# Shaping a minibinder for a Terriglobia chemotaxis methylesterase

The site on the chemotaxis response regulator protein-glutamate methylesterase from Terriglobia poses a mixed chemical problem. A long helix presents aromatic and aliphatic side chains among carboxylates, while a neighbouring loop and helix add more hydrophobic surface. A binder must cover nonpolar groups without stranding charges away from water or a partner.

The target sequence is: MSRVLLADDSPHAQRMGERILRDEGLEVVSVTDGETALVRLLDADPDVIVADAFLPRRSGFDICREVKANPKFRHVRVVLTAGVLEPVDEVEAARAGSDAFLKKPFEASLMLDTLKPLLESARQARDFAAAVHEEQEDAALEPLDVDEERVRAAVTIALDTAMPAMIEEITRQVVRALKK

The starting design, a three-helix minibinder of 66 residues, is: NRIPKAFAEIAFFAYQKSGSEESYEEAMLELVKVLGGEDSPPGKSAARFMRSVFRRFLRRQRRRRR

Here is the predicted structure of the unmutated complex.
């Protein structure tokens, strides 16, 4: 069963979010501040975090950065939310590493259309991580003295094959935002 | 060691963004060049690990879809 961690300090937003998600058959863990969200990551084990950008104690941006920086949570996708009057846009959310951005209030259909591909992406990442774990026992590679610059170049080239798809996805997001 | 795992994760990222299994293989080939390519012992070992991981991942995906 797919799991969502919902971090919002607005009681109304929490109740609405919980209803939408539970009606879709998702497990929901709700918290009201960013530090509690980070503490609950291990036991809640979410596939997606939906976090208000402006939370007490630790912001939604802080949650996003902490999740994306920690290998234990590599599979976790982060959706940032913000109210209409708050000074946050999709570009700023993306720079923090968020996987999507939603302005509040949002309709149930928009929330679910945003979450469903992210839930699938997180599930794939879990399956890949499990596959890696099962194989690590067989991989006995001795450490090599490698140049960081050579590694950076190789990583850049390796990711270049994904660049066209990333450009198209970002382009679609921008066009969608402009048509609103 | 952590290098083949890190390489596999980078190649998987390329796969997820492109949706193409070929993108995983292409990324793998570029990454193992740092280790001397597939003809060197460390490159061959890393490539074997990365391919095996990806095959296992694909089997897990098929089982979930039934």
């Amino acid at each position: 069963m797919s799991r969502v961690l919902l971090a919002d300090d607005s009681p109304h937003a929490q109740r609405m979010g919980e209803r939408i998600l539970r009606d879709e058959g998702l497990e929901v863990v709700s918290v009201t501040d960013g530090e509690t969200a980070l503490v609950r990551l291990l036991d809640a084990d979410p596939d997606v975090i939906v976090a208000d950008a402006f939370l007490p104690r630790r912001s939604g941006f802080d949650i996003c950065r902490e999740v994306k920086a920690n290998p234990k949570f590599r599979h976790v996708r982060v959706v940032l939310t913000a109210g209409v009057l708050e000074p946050v846009d999709e570009v700023e959310a993306a720079r923090a590493g968020s996987d999507a951005f939603l302005k509040k209030p949002f309709e149930a259909s928009l929330m679910l259309d945003t979450l469903k591909p992210l839930l699938e992406s997180a599930r794939q990442a879990r399956d890949f991580a499990a596959a890696v774990h099962e194989e690590q026992e067989d991989a006995a590679l001795e450490p090599l003295d490698v140049d960081e610059e050579r590694v950076r170049a190789a990583v850049t080239i390796a990711l270049d094959t994904a660049m066209p798809a990333m450009i198209e996805e970002i382009t679609r997001q921008v066009v969608r935002a402009l048509k609103k | 060691n952590r290098i083949p795992k890190a390489f596999a994760e980078i190649a998987f990222f390329a796969y997820q963004k492109s949706g193409s299994e070929e993108s995983y293989e292409e990324a793998m080939l570029e990454l193992v060049k740092v280790l001397g390519g597939e003809d060197s012992p460390p490159g061959k070992s890393a490539a074997r690990f990365m391919r095996s991981v990806f095959r296992r991942f694909l089997r897990r995906q098929r089982r979930r879809r039934r």

All structures and binding effects here are computed, so however plausible they seem, none has been measured. Each round makes replacements in the current lead, the best design so far. Residues cited with numbers up to 66 are the binder's, and those with higher numbers are the target's.

Round 1. I10P/Y15F alters the binder's first helix, where I10 rests against target V155 and L159 and Y15 grazes Q124. Relative to the starting design, the pair makes the predicted interaction neither stronger nor weaker and is not kept. P10 retains only V155, and F15 still grazes Q124. Proline usually strains a helix, but no net cost appears here.

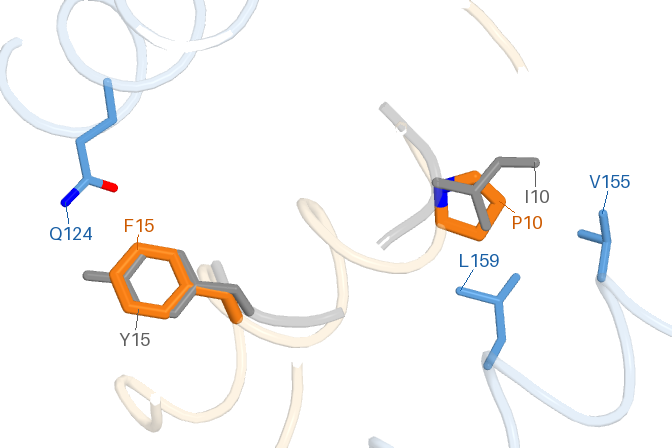
I10P/Y15F near target Q124, V155 and L159, with old side chains in gray, new ones in orange and target residues in blue. In every panel, a dashed line is a polar contact in that particular model; some don't hold up in repeat predictions, and the text doesn't count them.

Round 2. K5V/E9Y replaces a lysine lying against target V132 and a glutamate salt-bridged to R74. With these replacements, predicted affinity rises, and the variant becomes the current lead. V5 touches V132 and Q136, while Y9 stays against R74 and reaches F128 and V132. Covering more nonpolar surface probably outweighs the lost salt bridge, though neither replacement is tested alone.

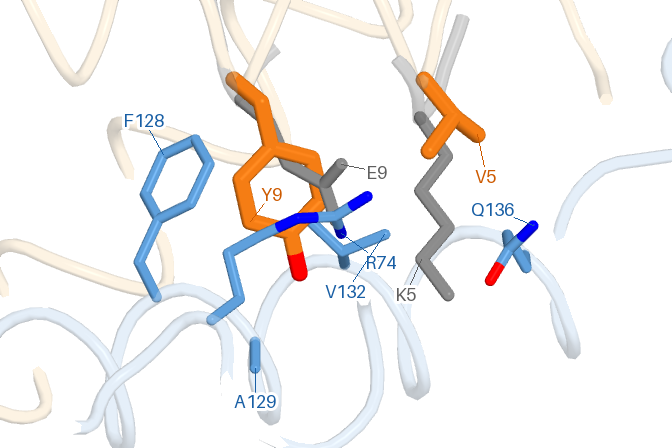
K5V/E9Y with target R74, F128, A129, V132 and Q136.

Round 3. A8G/Q16N shortens two side chains: A8 sits against target F128, and Q16 hydrogen-bonds to R77, S121 and Q124. The variant is expected to bind less tightly than the current lead and is dropped. G8 only brushes F128, and N16 keeps just the bond to Q124. Lost reach is a likely cause, and glycine may also loosen the helix.

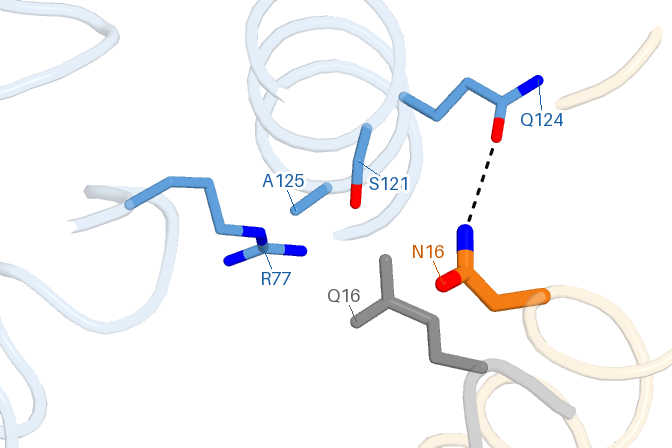
Q16N with target R77, S121, Q124 and A125.

Round 4. In F13D/S18T/S52R, the outgoing F13 contacts target L159, S18 has no lasting partner, and S52 hydrogen-bonds to E135. Modelled engagement of the target intensifies, and all three replacements enter the current lead. R52 forms a salt bridge with E135, D13 scarcely reaches L159, and T18 stays free, while Y9 gains A129. A cation beside the acidic stretch is a plausible benefit, but the credit belongs to the set.

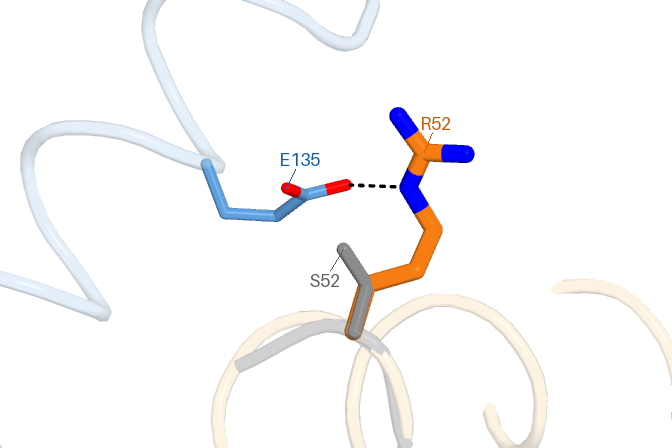
S52R beside target E135.

Round 5. L31F/K33A changes the second helix, where L31 nestles against target A154, V155 and A158 and K33 makes a backbone hydrogen bond to R150. Against the current lead, the computed outcome is flat, so the pair is set aside. The binder repositions, with F31 touching only A158 and A33 losing R150. The original contacts here appear dispensable.

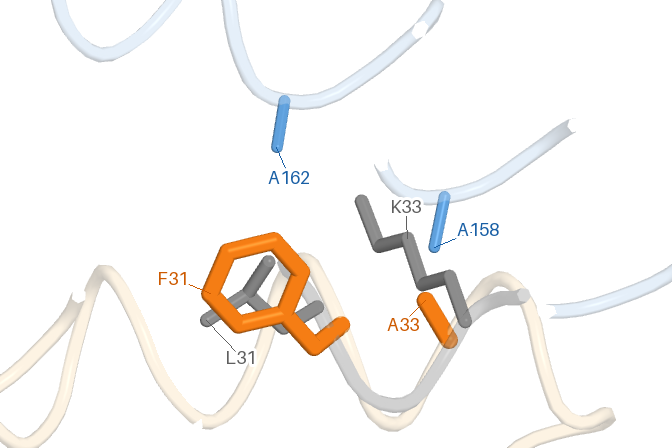
L31F/K33A near target A158 and A162, with the old binder overlaid on the new pose.

Round 6. F7Q/F12R/L31H replaces three hydrophobic residues. F7 has no regular target partner, F12 lies across Q124, A125 and F128, and L31 meets A154, V155 and A158. The set makes the predicted interaction weaker, and the current lead stands. The binder settles differently, H31 disengages, and R12 keeps F128 but sits near R77, which loses its hydrogen bond to Q16. Repulsion between the arginines and loss of the aromatic ring may both contribute.

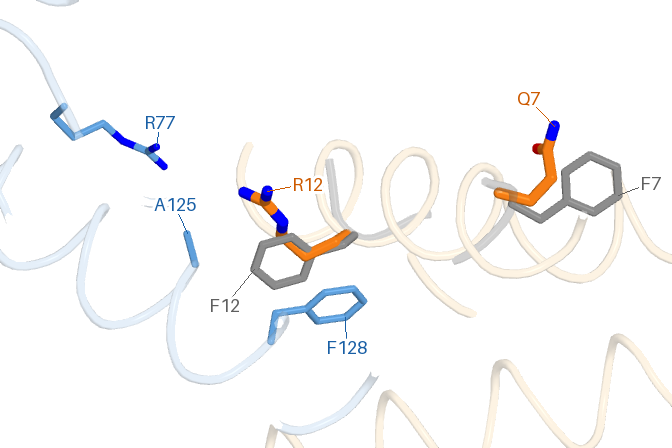
F7Q/F12R with target R77, A125 and F128, the old binder overlaid on the new pose.

Round 7. G36D/R52H/R56K involves a loop glycine that skims target R150 and two salt-bridging arginines, R52 paired with E135 and R56 with E134, E135 and D138. Predicted affinity holds steady, and the lead is unchanged. D36 has no stable contact, H52 hydrogen-bonds to E135, and K56 bridges E135 and D138. These carboxylates still have partners, which may explain the tolerance.

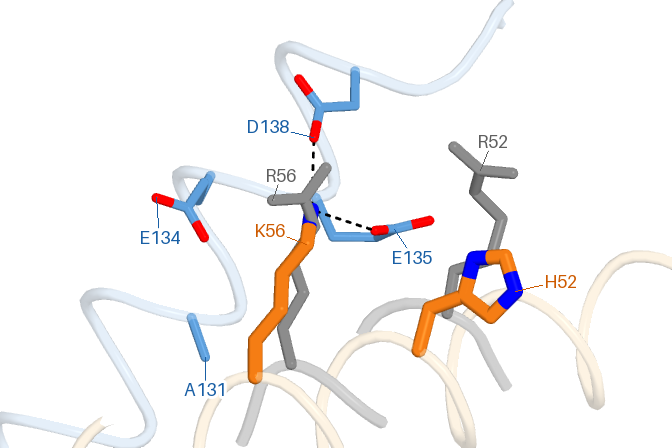
R52H/R56K with target A131, E134, E135 and D138.

Round 8. F54V/R65E replaces a phenylalanine at the edge of target F128 and a tail arginine with no persistent contact. The variant is expected to bind about as well as the current lead and is not adopted. V54 remains marginal and E65 remains free, suggesting that both positions are peripheral.

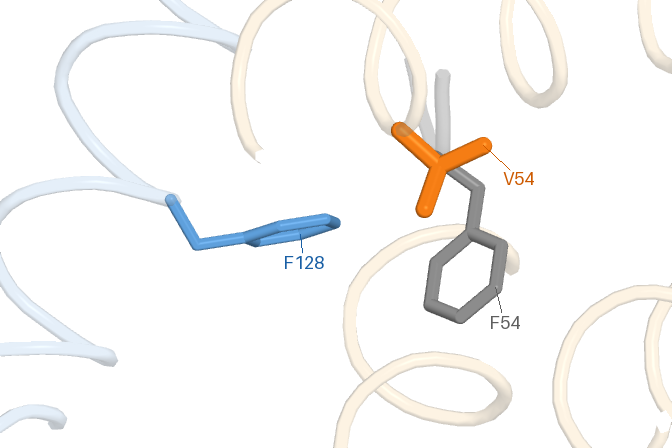
F54V near target F128.

Round 9. Y9M/D13E/Y24Q exchanges Y9, which covers target R74, F128, A129 and V132, along with D13, which brushes L159, and Y24, which leans on F128. Predicted engagement wanes, and the set is discarded. M9 holds only R74 and F128, while E13 and Q24 find no lasting partner. Thinner coverage around F128 and V132 is the likely cost, although the two tyrosines' shares cannot be separated.

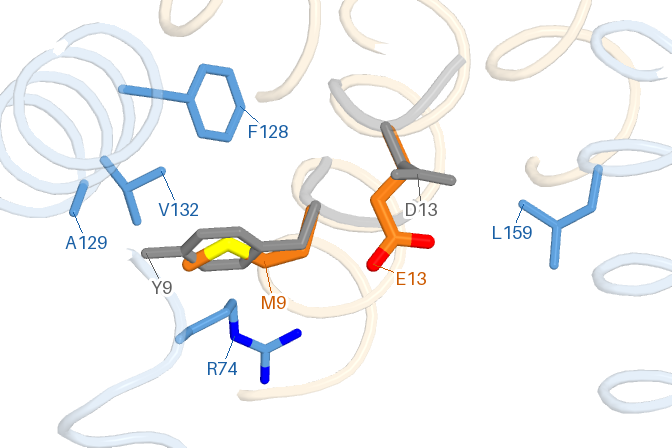
Y9M/D13E with target R74, F128, A129, V132 and L159.

Round 10. R2M/F57I/R60K acts near both ends of the binder. R2 hydrogen-bonds to the backbone of target L141, F57 contacts Q124, D127 and F128, and R60 lies on D127 while bridging to E134. The computed outcome is strongly negative for binding, so the lead stays. M2 lets go, I57 trades Q124 for A131, and K60 pairs with D127 instead of E134. Losing the ring and the E134 bridge together may explain the large drop.

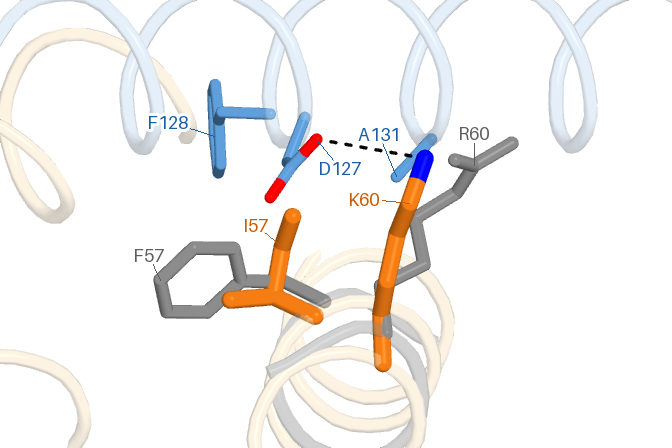
F57I/R60K with target D127, F128 and A131, the old binder overlaid on the new pose.

Round 11. P4G/V34A/Q61E replaces P4, which touches target L141, V34, which meets R150 and V151, and Q61, which hydrogen-bonds to D127. The modelled interaction is about as strong as the current lead's, and nothing is carried forward. G4 and A34 lose their contacts at no evident net cost. E61 gains a salt bridge to R123 but approaches E120 and D127, so attraction and repulsion may cancel.

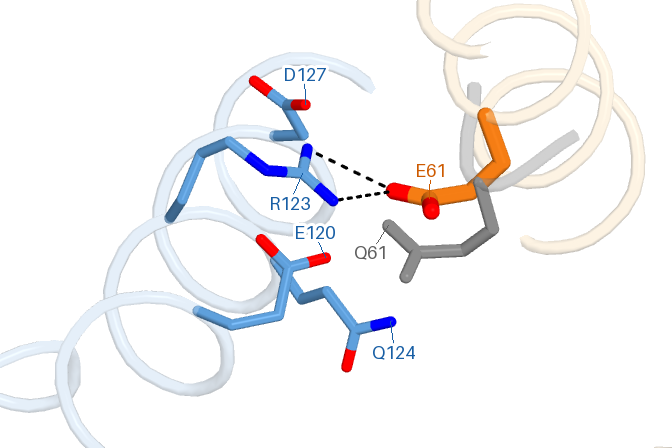
Q61E with target E120, R123, Q124 and D127.

Round 12. F54Y/R60H revisits F54, on the fringe of target F128, and R60, which spans D127 and E134. With this pair, affinity is predicted to stay level, and the lead is retained. Y54 makes no sustained contact, while H60 lies against D127, A130 and A131 and hydrogen-bonds to E134. A hydrogen bond to E134, with some added packing, seems able to stand in for the salt bridge.

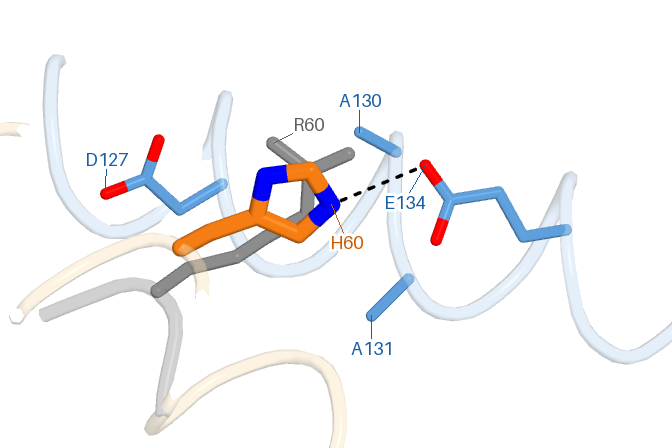
R60H with target D127, A130, A131 and E134.

Round 13. L31K/V53L changes the leucine facing target A154, V155 and A158 and the valine seated among F128, A131, V132 and E135. The variant is predicted to match the current lead, which stays in place. The binder shifts and K31 leaves the interface, while L53 keeps the valine's partners and I3 picks up I157. This tolerance suggests that round 6 suffered more from its other replacements than from losing L31.

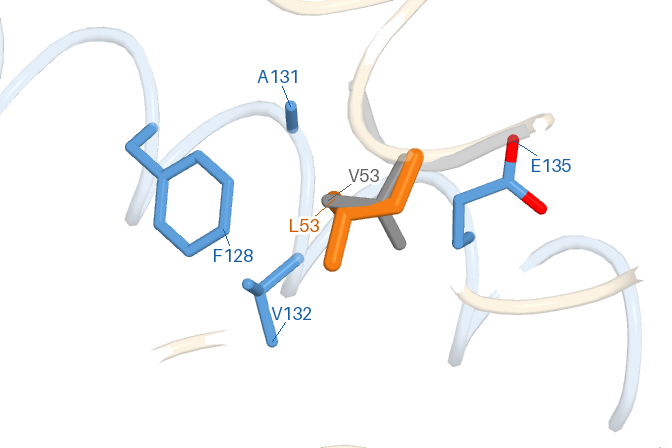
V53L with target F128, A131, V132 and E135, the old binder overlaid on the new pose.

Round 14. R2V/R56Y/R64F replaces three arginines. R2 holds target L141, R56 bridges E134, E135 and D138, and R64 pairs with D127 beside R123. Modelled engagement weakens, and the variant is dropped. V2 and F64 lose touch with the target, Y56 meets only A131, and R60 switches from E134 to D127. The loss of charge pairing along the acidic helix is the likeliest explanation.

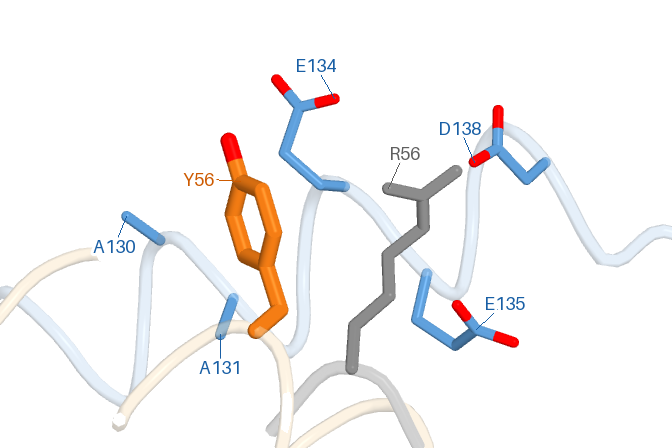
R56Y with target A130, A131, E134, E135 and D138.

Round 15. L31F/R60L replaces the leucine against target A154, V155 and A158 and the arginine linking D127 and E134. Compared with the current lead, the computed result is negative for binding, and the pair is not kept. F31 again touches only A158, and L60 rests on D127 without reaching E134. Because L31F is tolerated alongside K33A in round 5, suspicion falls mainly on R60L.

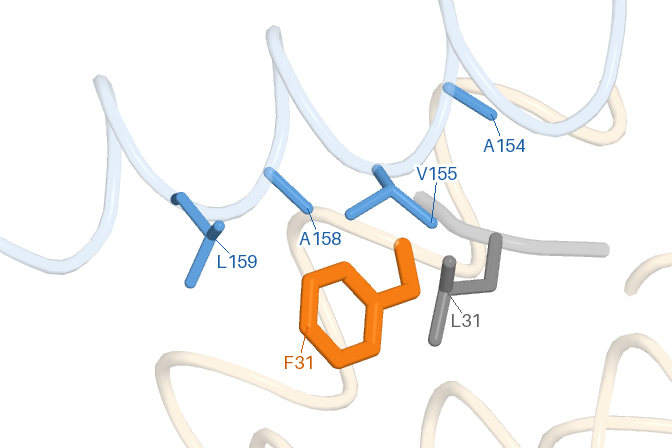
L31F with target A154, V155, A158 and L159.

The best design overall is the lead from round 4, carrying K5V/E9Y/F13D/S18T/S52R. It is predicted to bind far better than the starting design, and its interface is modelled with confidence.

Its sequence is: NRIPVAFAYIAFDAYQKTGSEESYEEAMLELVKVLGGEDSPPGKSAARFMRRVFRRFLRRQRRRRR

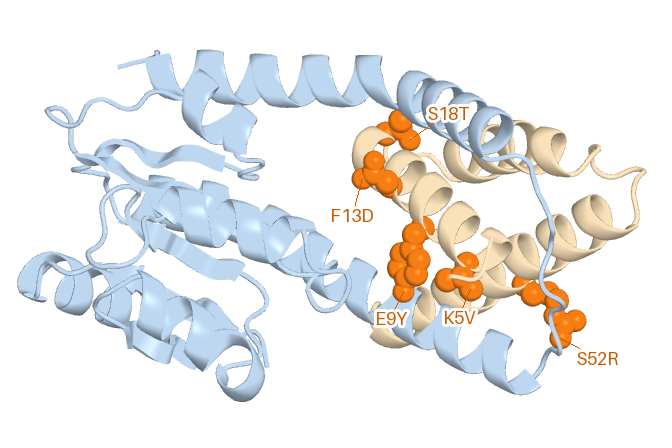
The final complex, with the target in pale blue, the binder in pale orange and side chains that differ from the start as orange spheres.

The predictions favor a binder that serves both the nonpolar and the acidic parts of the target's long helix, although every round combines replacements, so individual roles are inferred. Around target F128 and V132, they favor aromatic side chains at binder positions 9, 12, 24 and 57, supported by aliphatic ones at 5, 8 and 53. At position 16, glutamine has the length to hydrogen-bond with target R77, S121 and Q124.

Along target D127, E134, E135 and D138, they favor cations or suitable hydrogen-bond donors at binder positions 52, 56, 60 and 64. Arginine fills all four in the best design, while histidine at 52 or 60 and lysine at 56 are tolerated. Every variant that loses the link between position 60 and E134 has weaker predicted binding.

Binder positions 4, 31, 33, 34, 54 and 65 appear more forgiving. The changes to avoid, by these predictions, are stripping the rings around target F128, shortening binder residues 8 and 16 together, placing a cation at position 12 beside target R77, and facing the carboxylates with hydrophobic side chains in place of arginines.